# Reshaping a nanobody against a bacterial carboxypeptidase regulatory-like domain

The target was a bacterial carboxypeptidase regulatory-like domain-containing protein, possibly a single domain of it. Its site combined a surface of β-strands with neighboring loops.

Target sequence: MPAARNALLAAACLLPAFASAGEIYGRVTFAGASVGEGVEVVAACGARAYPPVKTDKTGGYHLVVDETGKCQLTISYQGETASMGIASYEDAAQADVVLEKKDGKLVARRR

Starting nanobody: QVQLQESGGGLVQPGGSLRLSCIASGRTSSISVMGWFRQVPGKERTFVSGIFASNDAAYYVNSVKGRFTISRDRAKNTVYLQMNSLKPEDTAVYYCAAFVSGASYAYWGQGTQVTVSS

A model of the two together, with the target as the first chain:
Amino acid sequence: MPAARNALLAAACLLPAFASAGEIYGRVTFAGASVGEGVEVVAACGARAYPPVKTDKTGGYHLVVDETGKCQLTISYQGETASMGIASYEDAAQADVVLEKKDGKLVARRR
Amino acid sequence: QVQLQESGGGLVQPGGSLRLSCIASGRTSSISVMGWFRQVPGKERTFVSGIFASNDAAYYVNSVKGRFTISRDRAKNTVYLQMNSLKPEDTAVYYCAAFVSGASYAYWGQGTQVTVSS
């Protein structure tokens, strides 16, 4: 196996990238502005329960989802919830979320 | 550590109603979300409904919206799932789950059987 020692980075590089868990990350905005820190975000997918996370100071969030497929992303903002569908992949998926009021109800859409 | 006990399952006709209860005990002050999942034999467990401990905001999978209502009694550390307009496809073992702040996994009850059949 020629150059196996240089290709060993493939195992070490693949070791950091060999995580099979999906990631969902992005930023949450409302009315064109960041929602700021502390907004709760949770994913509900097939078989597994995932703990909620909170947005950081920029309105950014990061979820680890240990499965692929359809998920429901739910954001709790100012006492209301909004949900949207999102796909979880083996690789990280960026999902920036726009919250808005429609007919008096909080709704979520992907940018 | 948190312990969960479900109750309220049973046999009901299509169109009927049941109310499930989940009593939480132990270190319940650290619970951030409580919710319900259900499992049909031979299939993976799937999400049904959740409620945020901080503000009682509720959320649901689309297939139960308008039929199921999750609620909480803070004084009793109990979460309820009111299930109306039940359908045969709602037949499953229903599990209560609690997500604790800072934990990487949820706590689970042992489940309660709901059977919807004529």
């Amino acid at each position: 196996m020629p150059a196996a020692r240089n290709a060993l980075l493939a195992a070490a590089c693949l070791l950091p990238a060999f995580a099979s868990a999906g990631e969902i990350y992005g930023r949450v905005t409302f009315a064109g502005a960041s929602v700021g820190e502390g907004v709760e975000v949770v994913a509900a997918c097939g078989a597994r329960a995932y703990p909620p996370v909170k947005t950081d100071k920029t309105g950014g969030y990061h979820l680890v989802v240990d499965e692929t497929g359809k998920c429901q992303l739910t954001i709790s903002y100012q006492g209301e919830t909004a949900s949207m569908g999102i796909a979880s992949y083996e690789d990280a998926a960026q999902a920036d979320v726009v919250l808005e009021k429609k007919d008096g109800k909080l709704v979520a859409r992907r940018r | 550590q948190v312990q969960l006990q479900e109750s309220g399952g049973g046999l009901v006709q299509p169109g009927g109603s049941l109310r499930l209860s989940c009593i939480a005990s132990g270190r319940t002050s650290s619970i951030s979300v409580m919710g319900w999942f259900r499992q049909v034999p031979g299939k993976e467990r799937t999400f049904v409904s959740g409620i945020f401990a901080s503000n009682d905001a509720a959320y649901y999978v689309n297939s139960v919206k308008g039929r199921f209502t999750i609620s909480r009694d803070r004084a009793k550390n109990t979460v309820y799932l009111q299930m109306n307009s039940l359908k045969p496809e709602d037949t499953a073992v229903y599990y209560c789950a609690a997500f604790v702040s800072g934990a990487s996994y949820a706590y689970w009850g042992q489940g309660t059987q709901v059977t919807v059949s004529s």

All structures and binding outcomes described here came from computation, with nothing measured. Residues are numbered sequentially along each chain, without an antibody numbering scheme.

In the starting model, the nanobody's second binding loop, CDR2, lay against target strand residues Glu40, Val42, Thr74, Ser76 and Thr81. CDR1, CDR3 and part of the framework met the target loop from Ala47 to Pro52. Each round mutated the best nanobody so far, called the reference, and mutations were carried forward only when the variant became the new reference.

## CDR2 and the loops alongside it

Round 1 changed tyrosine 59 to phenylalanine, at a CDR2 position resting on target Val42 and Thr74. The predicted effect was neutral. The new ring kept both contacts, suggesting that the hydroxyl contributed little. Elsewhere, binder Phe99 lost touch with target Pro51, and binder Trp108 with target Ala49.

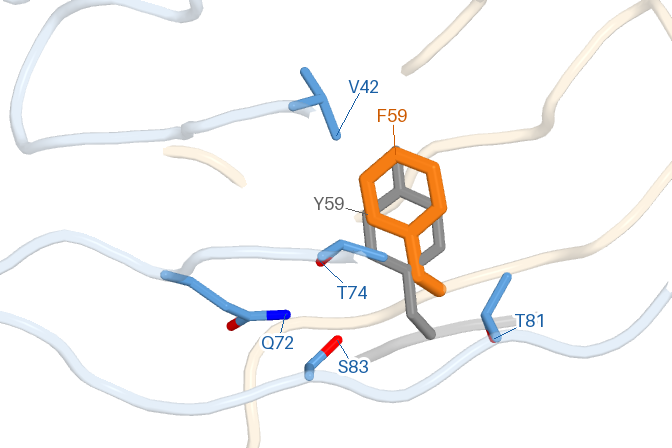
Tyrosine 59 to phenylalanine, with the old side chain gray, the new one orange, and target Val42, Gln72, Thr74, Thr81 and Ser83 blue. The close-ups each come from a single predicted structure, whose polar contacts are dashed; the discussion ignores those that don't recur across predictions.

Round 2 combined alanine 57 to leucine in CDR2 with phenylalanine 99 to tryptophan in CDR3. The alanine had grazed target Ser76, Gly79 and Thr81, while the phenylalanine lay along target Ala49 through Pro52. By the score, the variant was about level with the reference. Leu57 packed against target Gly79, Glu80 and Thr81, and binder Ser32 met target Pro52. Trp99 kept the old packing and added hydrogen bonding to the target backbone at Ala49 and Tyr50. The extra contacts brought no evident net benefit.

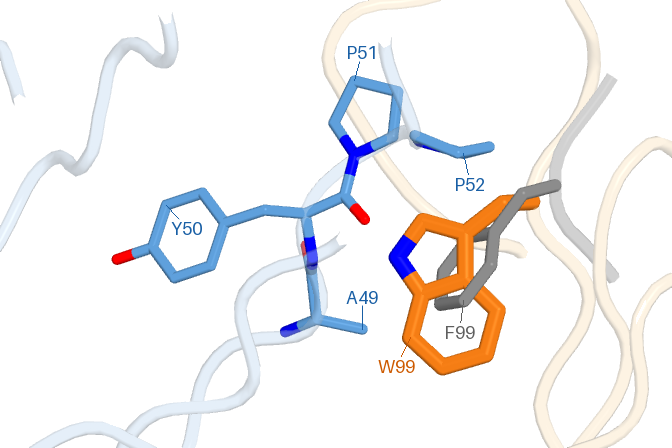
Phenylalanine 99 to tryptophan, beside target Ala49, Tyr50, Pro51 and Pro52.

Round 3 paired valine 33 to phenylalanine in CDR1 with phenylalanine 52 to threonine in CDR2. The valine had touched target Pro52, and the phenylalanine had covered target Glu40, Val42, Ser76 and Thr81. The predicted effect was strongly negative, and the nanobody could not be placed reliably. Losing a broad ring over the strands, crowding the proline, or both could have been responsible.

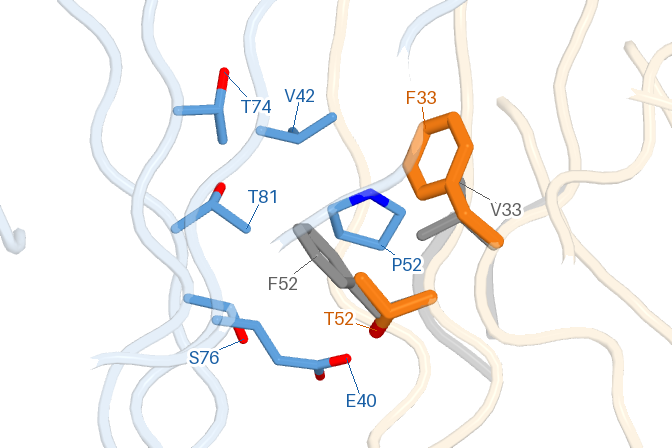
Valine 33 to phenylalanine and phenylalanine 52 to threonine, overlaid on the earlier pose near target Glu40, Val42, Pro52, Ser76 and Thr81.

In round 4, serine 54 to phenylalanine replaced a CDR2 hydrogen-bond partner of target Glu40. This variant was far inferior by the score. No dependable pose emerged, plausibly because a bulky nonpolar ring was a poor substitute for a small hydroxyl beside a carboxylate.

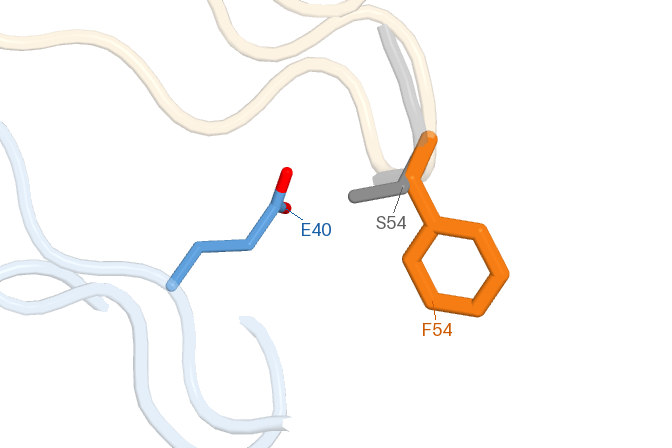
Serine 54 to phenylalanine, superimposed on the earlier pose beside target Glu40.

## CDR3 and the target's proline-bearing loop

Round 5 changed serine 104 to threonine, at a position with no consistent target contact. The predicted effect was positive, and the variant became the reference. Thr104 had no lasting partner either, and binder Phe99 lost its contact with target Pro52. The contacts did not explain the gain.

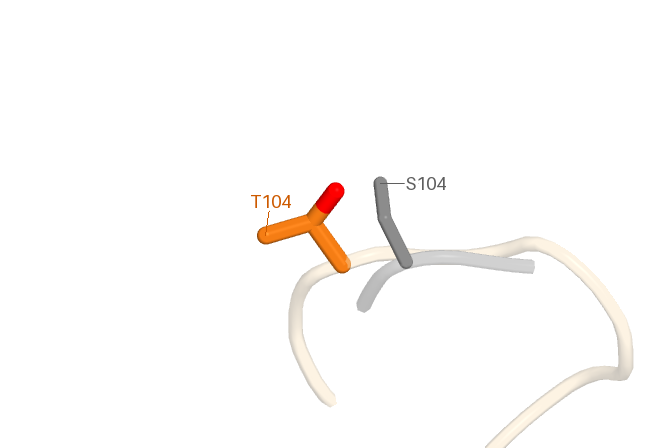
Serine 104 to threonine, with no target residue near enough to draw.

Round 6 took phenylalanine 99 to leucine, replacing the ring against target Ala49, Tyr50 and Pro51. The result was far inferior by the score, with no trustworthy placement on the target. Leucine is also hydrophobic, so the ring's broad, flat shape may have been what mattered.

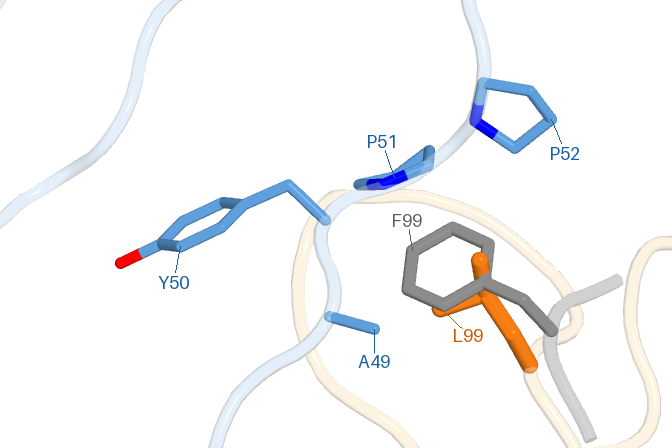
Phenylalanine 99 to leucine, with target Ala49 through Pro52.

## CDR2 on the strands

Round 7 changed alanine 58 to histidine, where the binder's backbone hydrogen-bonded to target Thr81. A large negative effect was predicted. The backbone bond survived, leaving the loss unexplained by contacts, although the larger side chain may have strained CDR2.

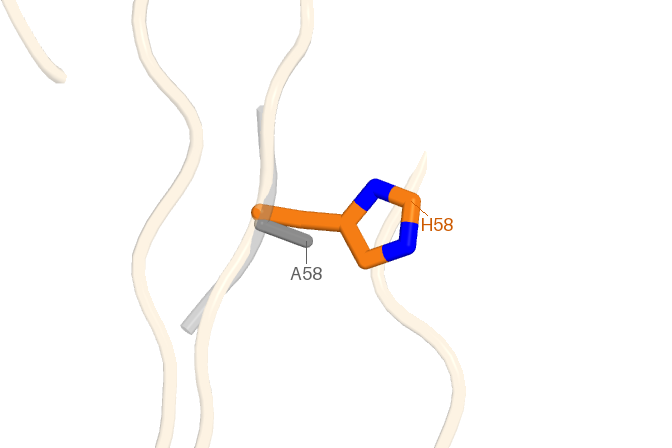
Alanine 58 to histidine, with no target residue within drawing distance.

In round 8, asparagine 55 to isoleucine replaced a residue hydrogen-bonded to target Ser76. The predicted effect was sharply negative. Ile55 lost that bond and leaned on target Gly79 instead. A branched, nonpolar side chain may have fitted poorly beside the serine's hydroxyl.

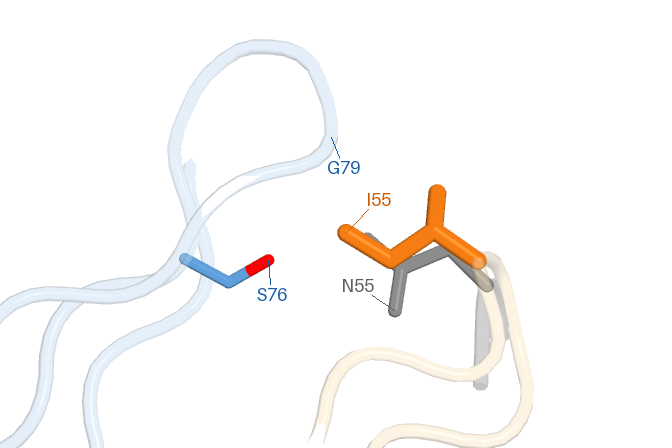
Asparagine 55 to isoleucine, near target Ser76 and Gly79.

Round 9 changed phenylalanine 52 to tyrosine, adding a hydroxyl to the ring over target Glu40, Val42, Ser76 and Thr81. By the score, this was far inferior to the reference. The complex could not be modelled with confidence, suggesting that the site had no room for the hydroxyl or no partner to offset its burial.

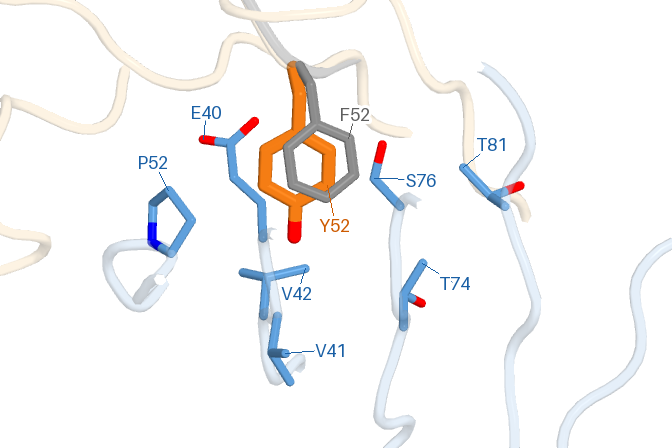
Phenylalanine 52 to tyrosine, laid onto the earlier pose among target Glu40, Val42, Thr74, Ser76 and Thr81.

## Around the target's prolines and Ser76

Round 10 changed valine 33 to leucine, at the CDR1 contact with target Pro52. The variant was superior by the score and became the reference, now carrying Leu33 and Thr104. Leucine touched the same proline, and its longer reach probably gave a snugger fit against that nonpolar ring.

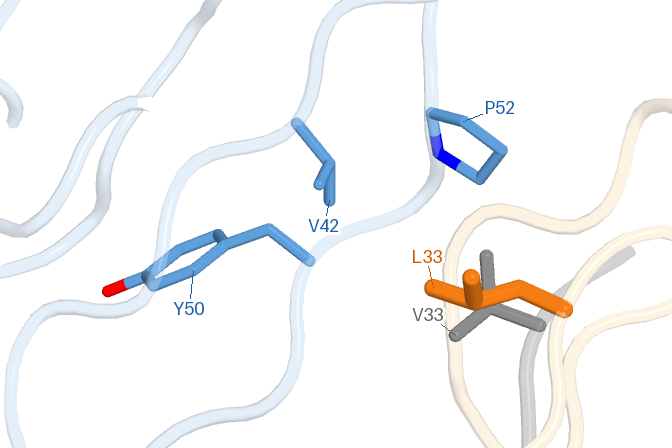
Valine 33 to leucine, with target Val42, Tyr50 and Pro52.

Round 11 repeated phenylalanine 99 to leucine on this reference, where the ring still met target Ala49, Tyr50 and Pro51. The predicted effect was negative, though less severe than before. This time Leu99 held a pose and kept all those partners. Reaching the same residues apparently did not equal covering them with an aromatic face.

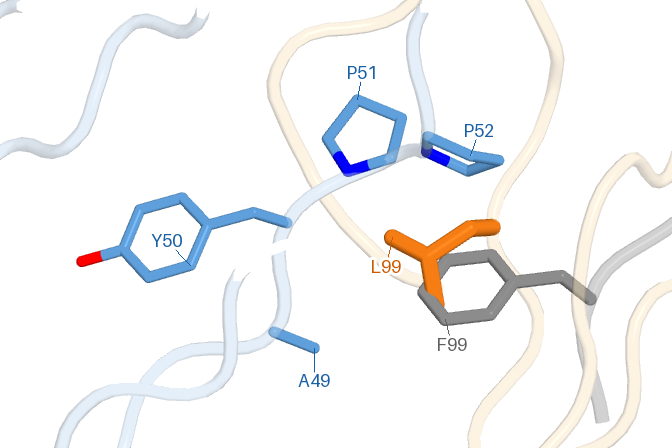
Phenylalanine 99 to leucine, alongside target Ala49, Tyr50, Pro51 and Pro52.

Round 12 joined asparagine 55 to phenylalanine with alanine 57 to serine. The asparagine had bonded to target Ser76, while the alanine brushed that residue and target Gly79 through Thr81. The pair was inferior by the score. Phe55 rested on target Gly79, and Ser57 took over hydrogen bonding to Ser76. That bond may have been too little to offset a bulky group at position 55, but the mutations were not tested separately.

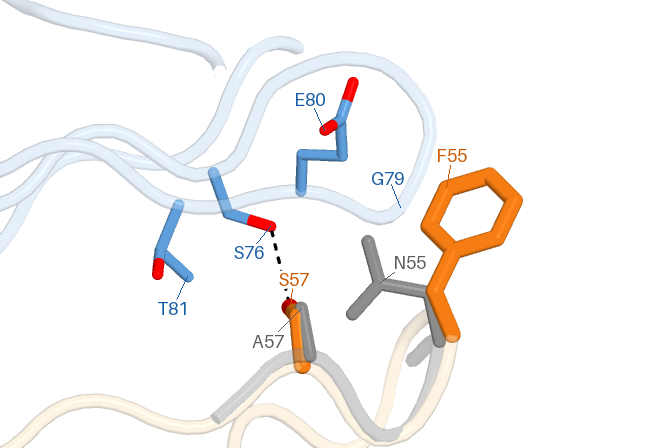
Asparagine 55 to phenylalanine and alanine 57 to serine, near target Ser76, Gly79, Glu80 and Thr81.

Round 13 changed phenylalanine 99 to glycine and serine 101 to glycine. The ring had lain on target Ala49, Tyr50 and Pro51, whereas the serine had no regular partner. The predicted effect was strongly negative, and no reliable binding arrangement was found. Lost packing and a floppier CDR3 were both plausible causes.

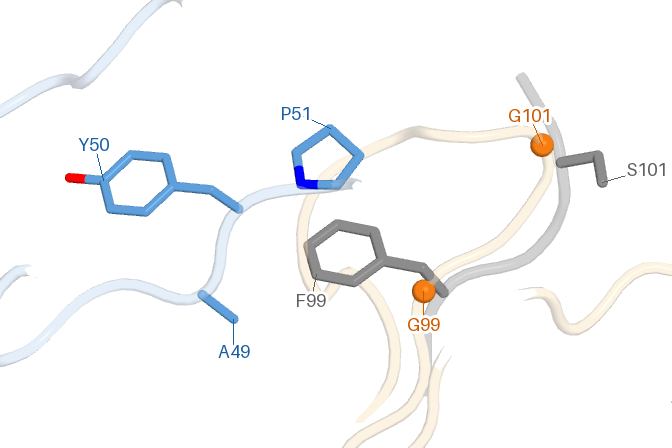
Phenylalanine 99 to glycine and serine 101 to glycine, overlaid on the earlier pose by target Ala49, Tyr50 and Pro51.

In round 14, asparagine 55 to serine again altered the partner of target Ser76. The score was essentially unchanged, and the reference stood. Ser55 only skimmed target Ser76 and Gly79, so the hydrogen bond appeared dispensable. The earlier losses involving this position more likely reflected the introduction of nonpolar bulk.

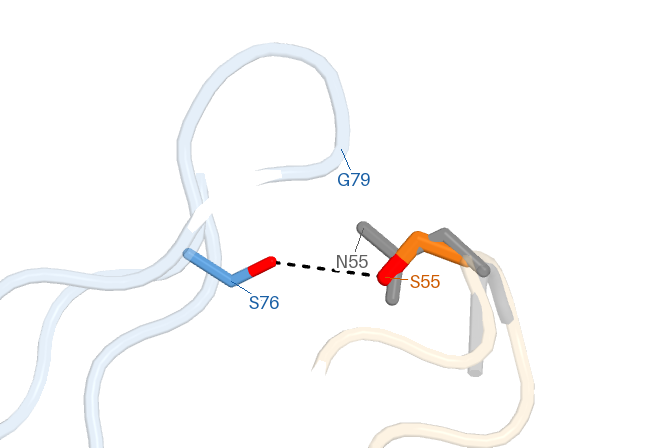
Asparagine 55 to serine, beside target Ser76 and Gly79.

Round 15 combined asparagine 55 to aspartate with tyrosine 59 to histidine. The former residue had bonded to target Ser76, and the latter had covered target Val42, Thr74 and Thr81. The variant was far inferior by the score, and its pose was uncertain. A negative charge near target Glu80 or a smaller, more polar ring on the strands might have been the cause.

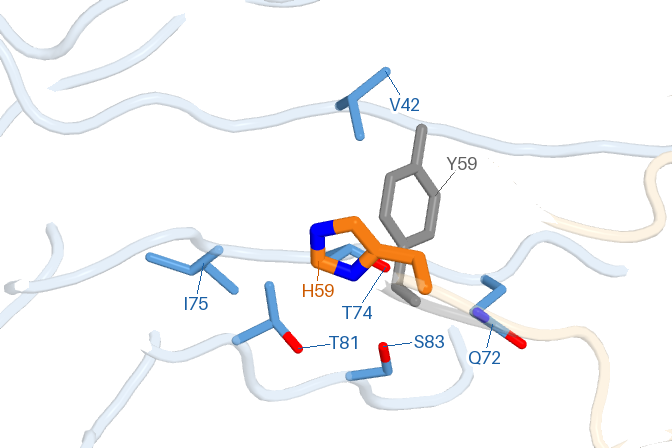
Tyrosine 59 to histidine, superimposed on the earlier pose near target Val42, Gln72, Thr74, Thr81 and Ser83.

## The flanks of the interface

Round 16 changed alanine 103 to glutamate and tyrosine 105 to glutamate, both in CDR3. The alanine had lightly touched target Pro51, and the tyrosine had made no persistent contact. The predicted effect was positive, and both mutations entered the reference. Glu103 still only grazed the proline, while Glu105 formed a salt bridge with target Arg48. That charge pairing was a plausible source of the gain, though neither mutation was tested alone.

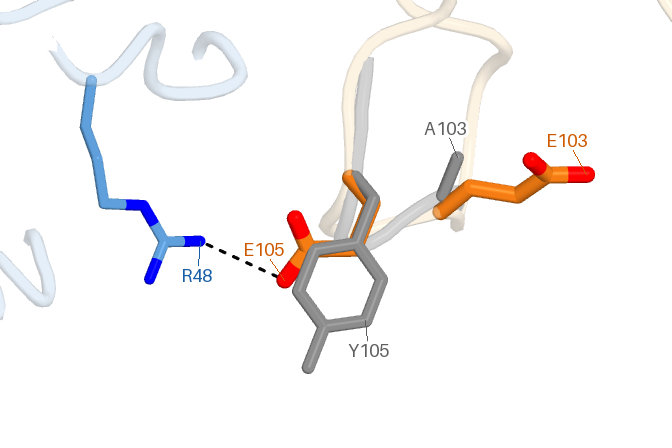
Alanine 103 to glutamate and tyrosine 105 to glutamate, with target Arg48.

Round 17 took serine 54 to histidine, at the hydrogen bond with target Glu40. The outcome was inferior by the score. His54 made only glancing contact with the glutamate, suggesting that a larger donor could not reproduce serine's geometry.

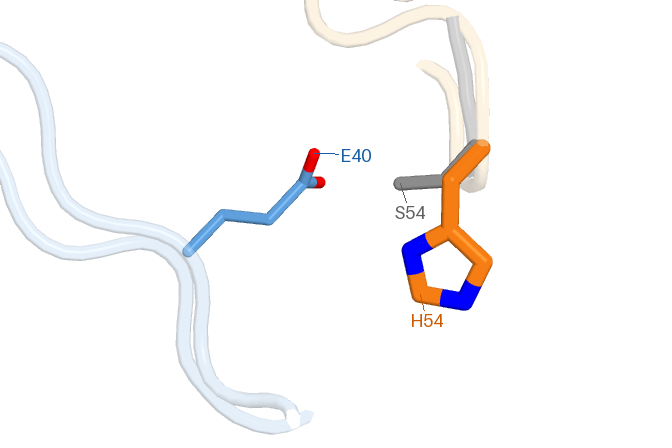
Serine 54 to histidine, next to target Glu40.

In round 18, serine 32 to aspartate altered a CDR1 residue in faint contact with target Glu40 and Pro52. A negative effect was predicted. The contacts stayed just as faint, but repulsion between the new carboxylate and Glu40 could have acted without close packing.

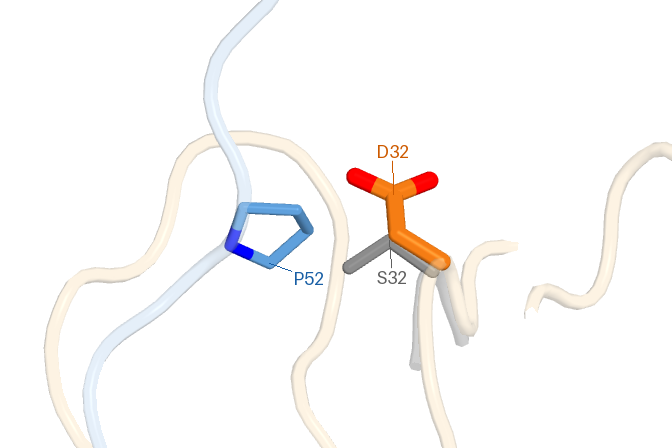
Serine 32 to aspartate, near target Pro52.

Round 19 paired serine 54 to asparagine with glutamate 103 to leucine. The serine had bonded to target Glu40, and the glutamate had brushed target Pro51. By the score, the variant was far inferior. Asn54 kept the hydrogen bond and Leu103 the light touch, so the contacts offered no explanation, and the loss could not be assigned to either mutation.

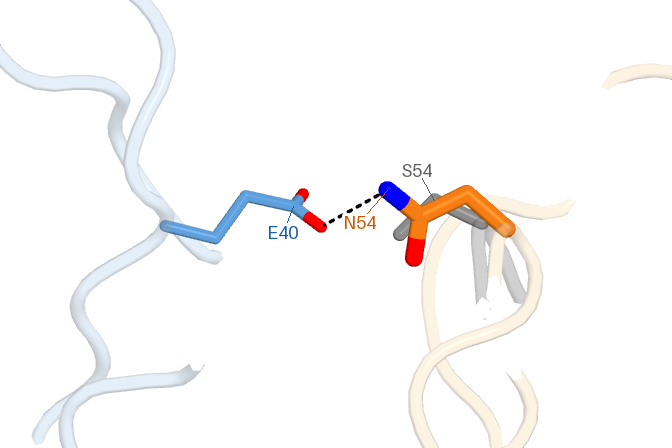
Serine 54 to asparagine, beside target Glu40.

## The interface as a whole

The best design was the reference set in round 16. It carried valine 33 to leucine, alanine 103 to glutamate, serine 104 to threonine and tyrosine 105 to glutamate. It was far superior to the starting nanobody by the score, and its interface was predicted with confidence.

Best design: QVQLQESGGGLVQPGGSLRLSCIASGRTSSISLMGWFRQVPGKERTFVSGIFASNDAAYYVNSVKGRFTISRDRAKNTVYLQMNSLKPEDTAVYYCAAFVSGETEAYWGQGTQVTVSS

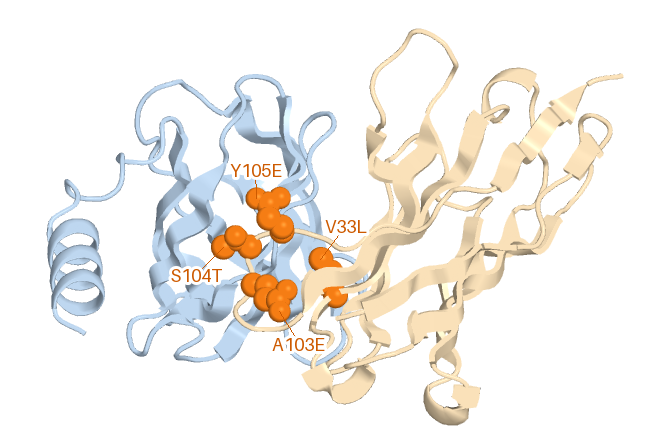
The whole final complex, with the target pale blue, the binder pale orange and the side chains that differ from the start as orange spheres.

On the target's strands, the predictions favored binder Phe52 over target Val42 and its neighbors, tyrosine or phenylalanine at binder position 59, and the small hydroxyl of binder Ser54 facing target Glu40. Binder position 55 suited a small, uncharged polar residue, and position 58 did better as alanine than as histidine. Backbone hydrogen bonds from binder Ala58 and Tyr60 to target Thr81 and Gln72 supported this patch.

Along the target's loop, they favored binder Leu33 on target Pro52 and an aromatic ring at binder position 99 across target Ala49 to Pro51, with framework residues packing alongside. They also favored binder Thr104, for unclear reasons, and the pair Glu103 and Glu105, the latter meeting target Arg48.

The binder changes to avoid, by these predictions, were a hydroxyl on the ring at 52, bulk at 54, large nonpolar groups at 55, aspartate at 32 and loss of the ring at 99.